# Editing a minibinder against a DUF4468 protein

The target is a DUF4468 domain-containing protein from Bacteroidota, possibly just one domain of it. Its binding site spans several strands and neighboring loops, which an 86-residue minibinder faces with its second and third helices.

Target sequence: MKTLITLLYFSLLLPVATAAQSKQKAEKDFVNQLNSILKNSSEHDHWLQTGTMTIDSAFAINKAGILSLTVRHTDDDSSFVRARMEAPINKIQRIAYDLYLILEYKTDEVTVFKSATNSNELIEDHKTNYLHIGAPWPEDMKHQEKLQKLLDKLLVFYKN

Starting binder: GKIVVTPEEVLELAKDKSEKGRGNRRRLMKQIEKAVKAADEEDEIVTVEWEYEDEDGEIYNLVLETSKKAAKKLAKSILMDLPLGQ

Predicted starting complex, target first:
Amino acid sequence: MKTLITLLYFSLLLPVATAAQSKQKAEKDFVNQLNSILKNSSEHDHWLQTGTMTIDSAFAINKAGILSLTVRHTDDDSSFVRARMEAPINKIQRIAYDLYLILEYKTDEVTVFKSATNSNELIEDHKTNYLHIGAPWPEDMKHQEKLQKLLDKLLVFYKN
Amino acid sequence: GKIVVTPEEVLELAKDKSEKGRGNRRRLMKQIEKAVKAADEEDEIVTVEWEYEDEDGEIYNLVLETSKKAAKKLAKSILMDLPLGQ
């Protein structure tokens, strides 16, 4: 009796642990690709740039499933503003392109925080349904398709 | 024919959030970039010409004539007016 109950507990725990490891890998792969795009966009010299974008906090997913990043835009006179975006990973509808690579949502799930000029303090500014991945990006179907495939694998763990 | 537009009209047209709006913005921004890269001086007049698709699918040729400086400002304004920027 005790041996059968112990084996049942072990059998139930093993699939849960494997699923958690698979979810963690899918999240890591997705976040790594987001950060690759973010870094590349921050290093790309663009004809519209009159200043620089730098990364104060790279893309990360917290334990509550909230995806976040914080960027800094520094102008030619060394003045800066900061922007932070937070959004639930499990509500991303698709990867899109609209002058930027975008995480697109069905509803206004993205909370945008902004600083005043030359301030580090981030204050909630508005909500929106697009999360722009870094700076403006040339249209690039390969990066969009790869990111979409990684998203599809990740969202399996959230849809039911 | 060609339809001449002002920078203010272009900015308003660029606010369309539909899939056609995304296509129109993409075509516009490619032509602004081309015109800006070909111009040497900030006060040089550039001509930006692009195809615009309306809600019914009809294609128009829009023409903007403005300075290199104003074209760059327009492009920056379009980027700042997308859903993330205000």

All structures and binding effects here are computed predictions, not measurements. Each mutant edits the current lead, initially the starting binder.

## Mutant 1

Could p.Met29Leu + p.Lys72Arg + p.Leu84Phe boost predicted binding? Binder Met29 (helix 2) touches target Leu99. In helix 3, Lys72 touches target Trp47, and Leu84 target Met85, Val112 and His132.

Result: No, it likely reduces binding. Leu29 adds target Trp47, but Arg72 loses it, and Phe84 moves to target Ala83, Lys114 and the His126 backbone. The lost packing may outweigh the gains.

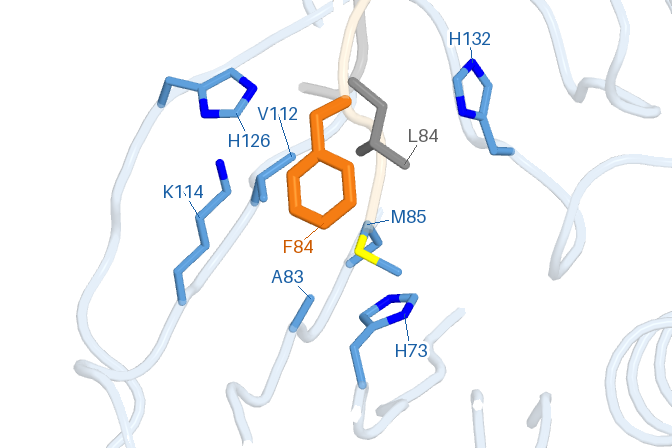
Position 84 in p.Leu84Phe (old side chain gray, new orange) near target Ala83, Met85, Lys114 and His132 (blue). Each close-up shows one of several predicted models, with close polar atoms joined by dashes; only those that persist from model to model count as bonds in the text.

## Mutant 2

What does p.Arg26Lys + p.Leu79Lys + p.Gln86His do to predicted binding? Binder Arg26 (helix 2) contacts target Tyr97 and pairs with Glu139. Leu79 (helix 3) nestles among target Leu48, Leu99, Tyr100 and Pro136, while terminal Gln86 grazes target Lys114.

Result: It weakens predicted binding. Lys26 loses the salt bridge, Lys79 loses target Leu99 and Pro136, and His86 meets target His73. Placing a charge in a hydrophobic patch is a plausible cost.

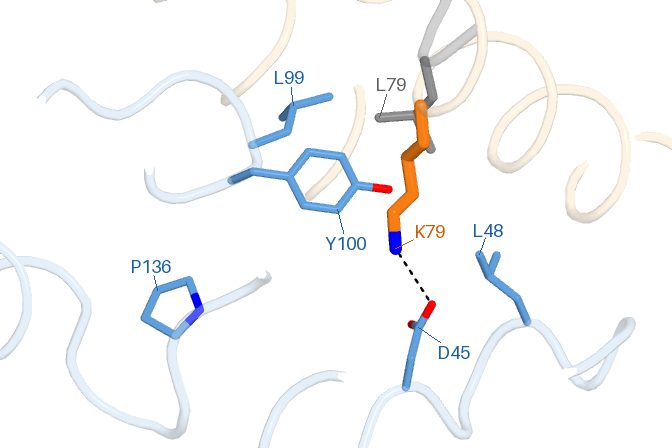
The p.Leu79Lys edit near target Leu48, Leu99, Tyr100 and Pro136.

## Mutant 3

Which should bind more strongly, p.Glu19Leu + p.Arg25Met + p.Lys76Pro or the current lead? In helix 2, Glu19 and Arg25 form salt bridges with target Arg94 and Asp98, respectively. Lys76 (helix 3) brushes target Leu48 and Thr50.

Result: The current lead is predicted to bind far more strongly. The mutant has no reliable binding pose. Lost charge pairs or a helix-disrupting proline could be responsible.

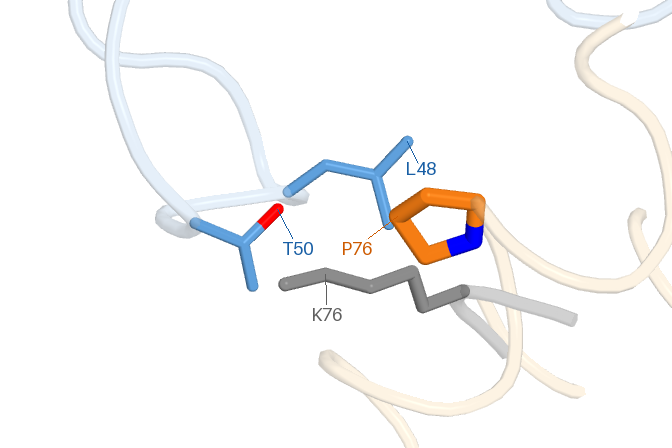
The p.Lys76Pro edit near target Leu48 and Thr50.

## Mutant 4

How does p.Arg25Val compare with the current lead in predicted affinity? Binder Arg25 pairs with target Asp98 and rests against Leu99.

Result: Its predicted affinity falls far short, and its placement is uncertain. This lone edit implicates position 25: short, neutral valine cannot pair with target Asp98 and also suits helices poorly.

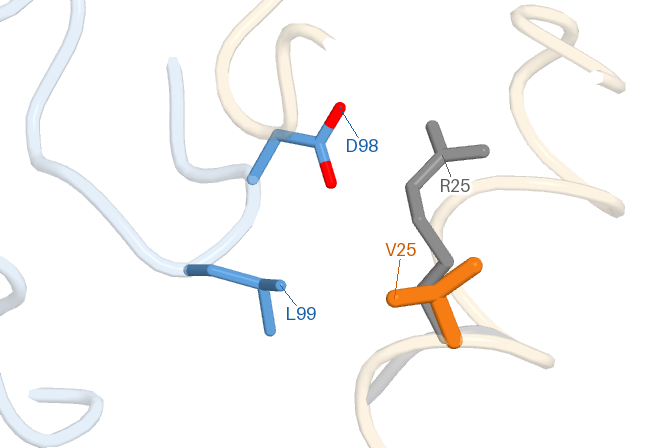
The p.Arg25Val edit near target Asp98 and Leu99.

## Mutant 5

Does p.Arg25Leu + p.Met29Arg weaken or strengthen the modeled grip? Both original residues touch target Leu99, and Arg25 bridges to Asp98.

Result: It greatly weakens the modeled grip, leaving no dependable pose. Leucine suits helices but cannot supply the salt bridge, and Arg29 probably brings unwelcome charge beside target Leu99.

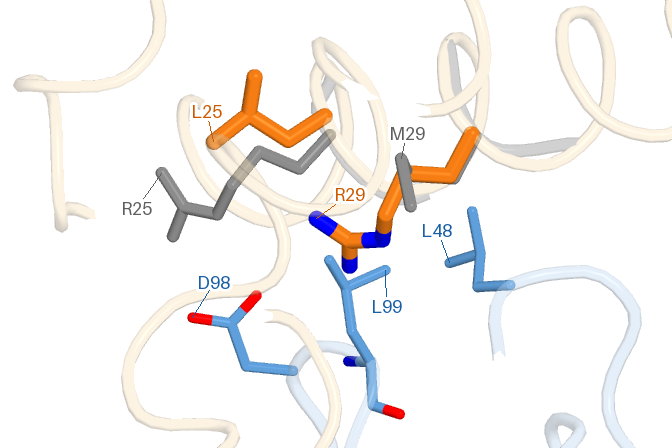
The p.Arg25Leu + p.Met29Arg edits near target Leu48, Asp98 and Leu99.

## Mutant 6

What consequence does p.Arg22Tyr + p.Leu84Glu have for predicted binding? Binder Arg22 (helix 2) pairs with target Asp98 and Glu104 and hydrogen-bonds to Tyr130, but sits near like-charged Arg94. Binder Leu84 touches target Met85, Val112 and His132.

Result: Predicted binding becomes much weaker. Neither new residue keeps a stable contact. Losing arginine's polar network or charging a hydrophobic contact could explain this.

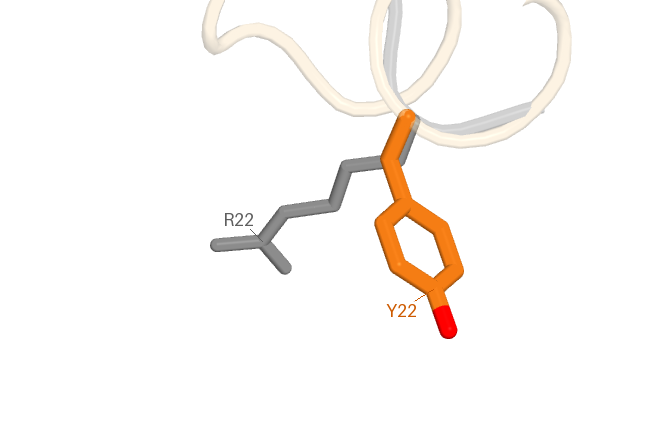
The p.Arg22Tyr edit, with no target residue close enough to draw.

## Mutant 7

Could p.Arg26Ile + p.Leu84Ile boost predicted binding? Binder Arg26 contacts target Tyr97 and Glu139, and Leu84 target Met85, Val112 and His132.

Result: Yes, it likely boosts binding and becomes the current lead. Ile26 keeps only target Tyr97, and Ile84 keeps Met85 and His132. The contacts do not explain the gain, though the Glu139 bridge from position 26 appears dispensable.

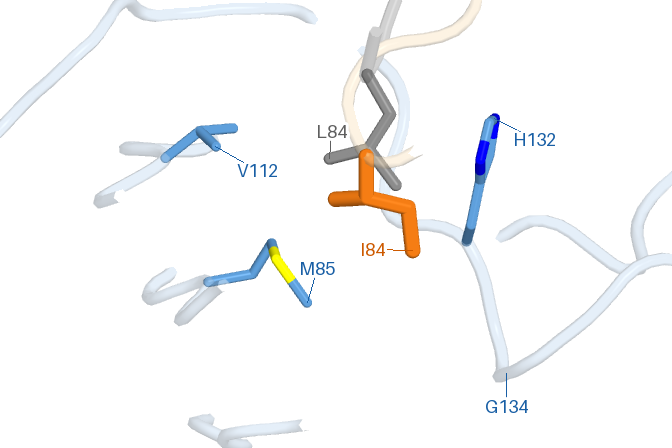
The p.Leu84Ile edit near target Met85, Val112 and His132.

## Mutant 8

What does p.Arg25Leu + p.Ile78Leu + p.Leu79Lys do to predicted binding? Binder Arg25 pairs with target Asp98, Ile78 (helix 3) skims target Leu99, and Leu79 occupies the hydrophobic patch beside it.

Result: It sharply weakens predicted binding, and no convincing pose emerges. Losing the salt bridge while charging the patch probably matters more than the conservative swap at 78.

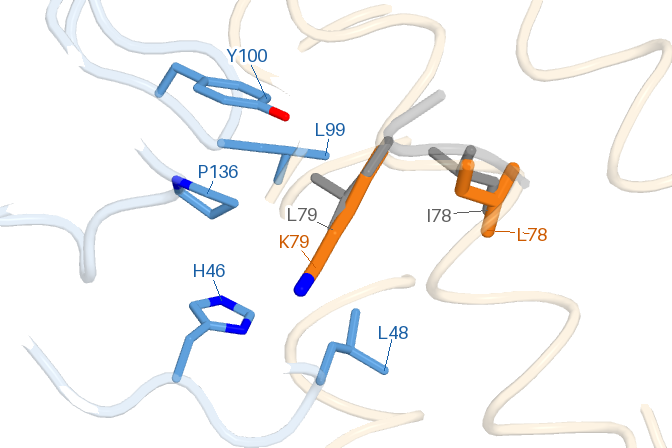
The p.Ile78Leu + p.Leu79Lys edits near target Leu48, Leu99, Tyr100 and Pro136.

## Mutant 9

Which should bind more strongly, p.Pro83Leu or the current lead? Binder Pro83 (helix 3) lies against target Thr128 and Tyr130.

Result: Neither; their predicted binding looks equivalent, and the lead stays. Leu83 meets target His73, Tyr100 and His132, and binder Lys76 gains a bridge to target Asp75. Binder Val36 and Lys37 lose target Trp47, perhaps offsetting the gains.

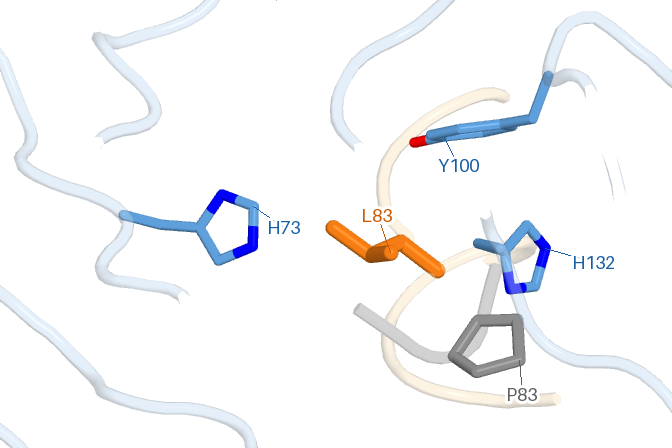
The p.Pro83Leu edit near target His73, Tyr100 and His132.

## Mutant 10

How does p.Arg25Lys + p.Ile26Thr + p.Ala75Arg compare with the current lead in predicted affinity? Binder Arg25 pairs with target Asp98, Ile26 touches target Tyr97, and Ala75 (helix 3) fits against target Trp47 and Leu48.

Result: Its predicted affinity falls far short. Lys25 and Thr26 keep their partners, but Arg75 only grazes target Leu48. The binder shifts, losing further Trp47 packing and the hydrogen bond to target Tyr130. Bulk at 75 is a plausible but untested cause.

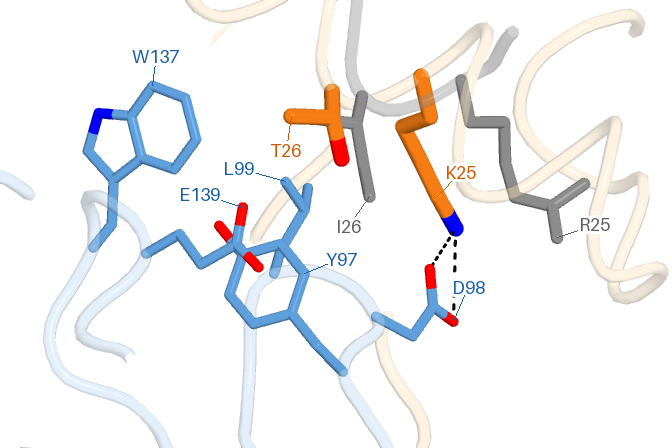
The p.Arg25Lys + p.Ile26Thr edits near target Tyr97, Asp98 and Leu99.

## Mutant 11

Does p.Leu79Ile + p.Gln86Trp weaken or strengthen the modeled grip? Binder Leu79 contacts target Leu48, Leu99, Tyr100 and Pro136; Gln86 has no lasting partner.

Result: It weakens the modeled grip. Trp86 gains target Val71, His73, Ala83 and a backbone hydrogen bond to Lys114, but Ile79 loses target Leu99 and Pro136. Shape may matter at 79 as well as hydrophobicity.

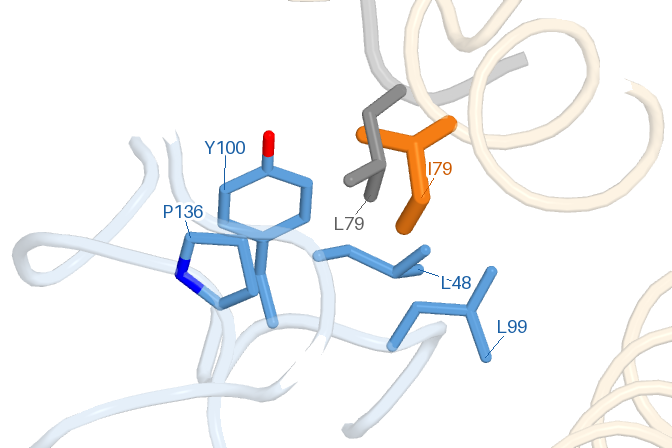
The p.Leu79Ile edit near target Leu48, Leu99, Tyr100 and Pro136.

## Mutant 12

What consequence does p.Arg22Trp + p.Glu55Ala + p.Ile84Trp have for predicted binding? Binder Arg22 engages target Asp98, Glu104 and Tyr130 near Arg94. Glu55, in a loop, has no stable contact, and Ile84 touches target Met85 and His132.

Result: Predicted binding becomes stronger, and this becomes the current lead. Trp22 lies across target Arg94, Ala96, Asp98 and Tyr130, Ala55 finds no partner, and Trp84 makes only glancing contacts. The binder shifts, moving Val36 from target Trp47 to Leu48. Replacing charge repulsion with broad packing may help, though no edit is isolated and tyrosine at 22 fared poorly alongside Glu84.

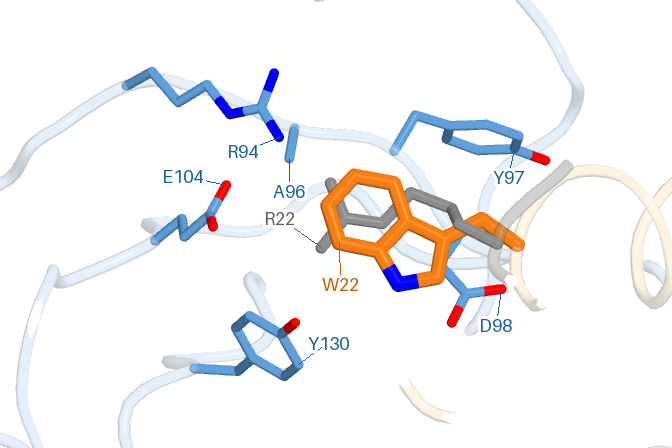
The p.Arg22Trp edit near target Arg94, Ala96, Asp98 and Tyr130.

## Mutant 13

Could p.Pro83Leu boost predicted binding in this lead? Binder Pro83 now touches target Tyr100 and His132.

Result: Yes, it likely boosts binding and is carried forward. Leu83 keeps both partners, while binder Leu82 gains a backbone hydrogen bond to target His132 and Trp84 settles against target Lys114. Removing proline may let the helix end adjust. The same edit is neutral in mutant 9, so context appears to matter.

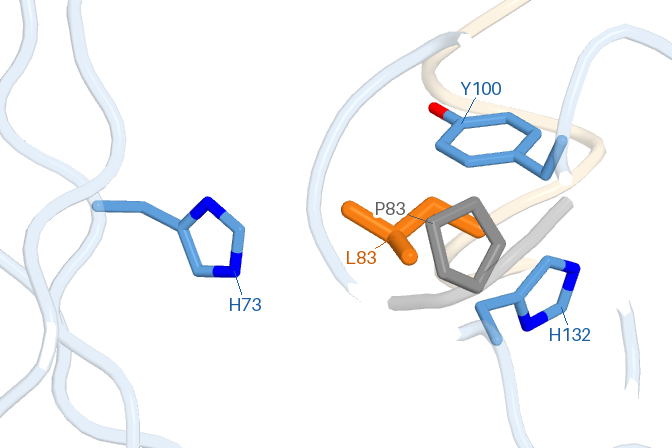
The p.Pro83Leu edit beside target His73, Tyr100 and His132.

## Mutant 14

What does p.Met29Val + p.Lys76Glu do to predicted binding? Binder Met29 spans target Trp47 and Leu99, and Lys76 pairs with target Asp75.

Result: It greatly weakens predicted binding, leaving the pose unresolved. Valine may be too short to span the gap, and glutamate would repel target Asp75.

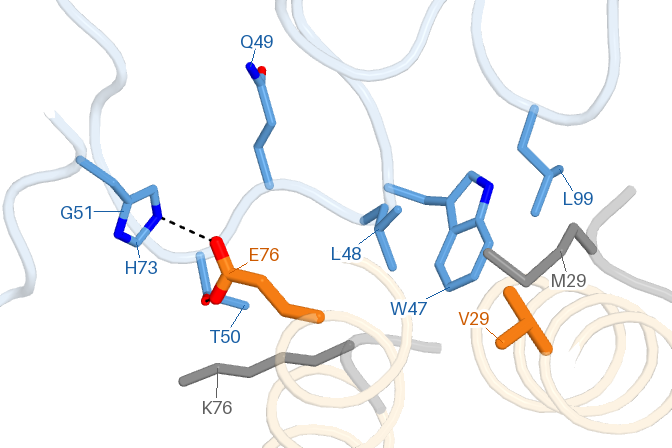
The p.Met29Val + p.Lys76Glu edits near target Trp47, Leu48, Thr50 and Leu99.

## Mutant 15

Which should bind more strongly, p.Glu19Gln + p.Met29Ile or the current lead? Binder Glu19 pairs with target Arg94, and Met29 touches target Trp47 and Leu99.

Result: The current lead is predicted to bind far more strongly; the mutant cannot be placed reliably. Glutamine gives up the charge and isoleucine lacks methionine's flexible reach, so either could be responsible.

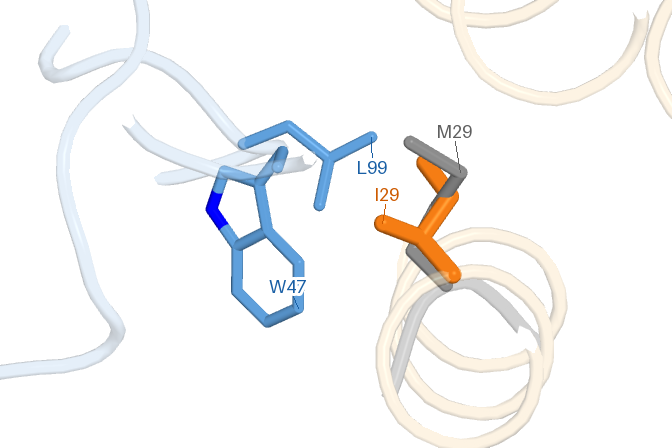
The p.Met29Ile edit near target Trp47 and Leu99.

## Mutant 16

How does p.Leu79Tyr compare with the current lead in predicted affinity? Binder Leu79 contacts target Trp47, Gln49, Leu99, Tyr100 and Pro136.

Result: Its predicted affinity falls far short. Tyr79 hydrogen-bonds to target His46 and keeps a backbone bond to Tyr100, but loses packing against Trp47, Gln49 and Tyr100. Binder Glu33 and Val36 leave target Leu48. The larger ring probably disturbs the fit.

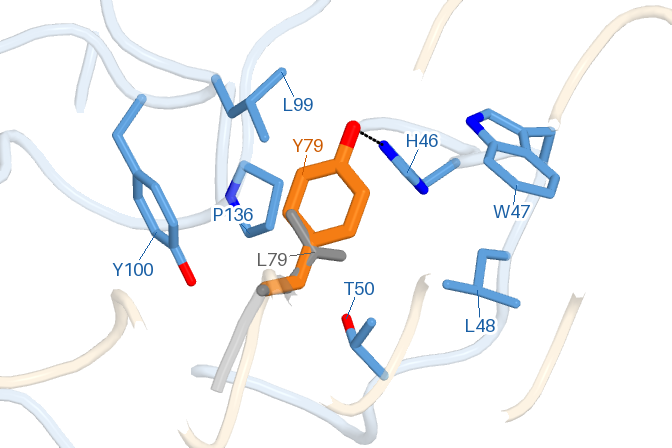
The p.Leu79Tyr edit near target His46, Leu48, Leu99 and Tyr100.

## What the predictions favor

Mutant 13 is best overall, carrying p.Arg22Trp + p.Arg26Ile + p.Glu55Ala + p.Pro83Leu + p.Trp84 in place of the starting Leu84. Its interface is confidently modeled, and its predicted binding far exceeds the starting binder's.

Final binder: GKIVVTPEEVLELAKDKSEKGWGNRIRLMKQIEKAVKAADEEDEIVTVEWEYEDADGEIYNLVLETSKKAAKKLAKSILMDLLWGQ

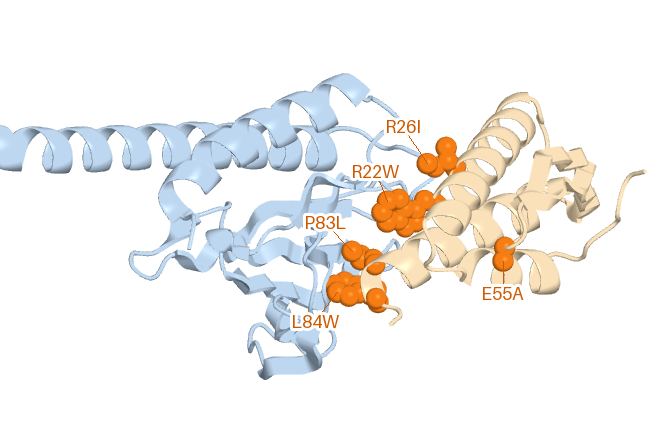
The final complex, with the target pale blue, the binder pale orange and side chains that differ from the start as orange spheres.

The predictions favor a close hydrophobic fit around target Trp47, Leu48, Leu99 and Tyr100, supplied by binder Leu79, flexible Met29 and small Ala75. They also favor charge pairs: binder Arg25 with target Asp98 and, on less direct evidence, Glu19 with target Arg94 and Lys76 with target Asp75.

Leucine at binder position 83 suits target Tyr100 and His132 in the final background. Binder Trp22, Ile26 and Trp84 add packing against the target's strands, although each arrives with other edits.

The clearest things to avoid are valine at 25 and tyrosine at 79. Combined edits also argue against other neutral residues at 25, lysine or isoleucine at 79, replacing Met29, bulk at 75, proline at 76, and negative charge at 76 or 84.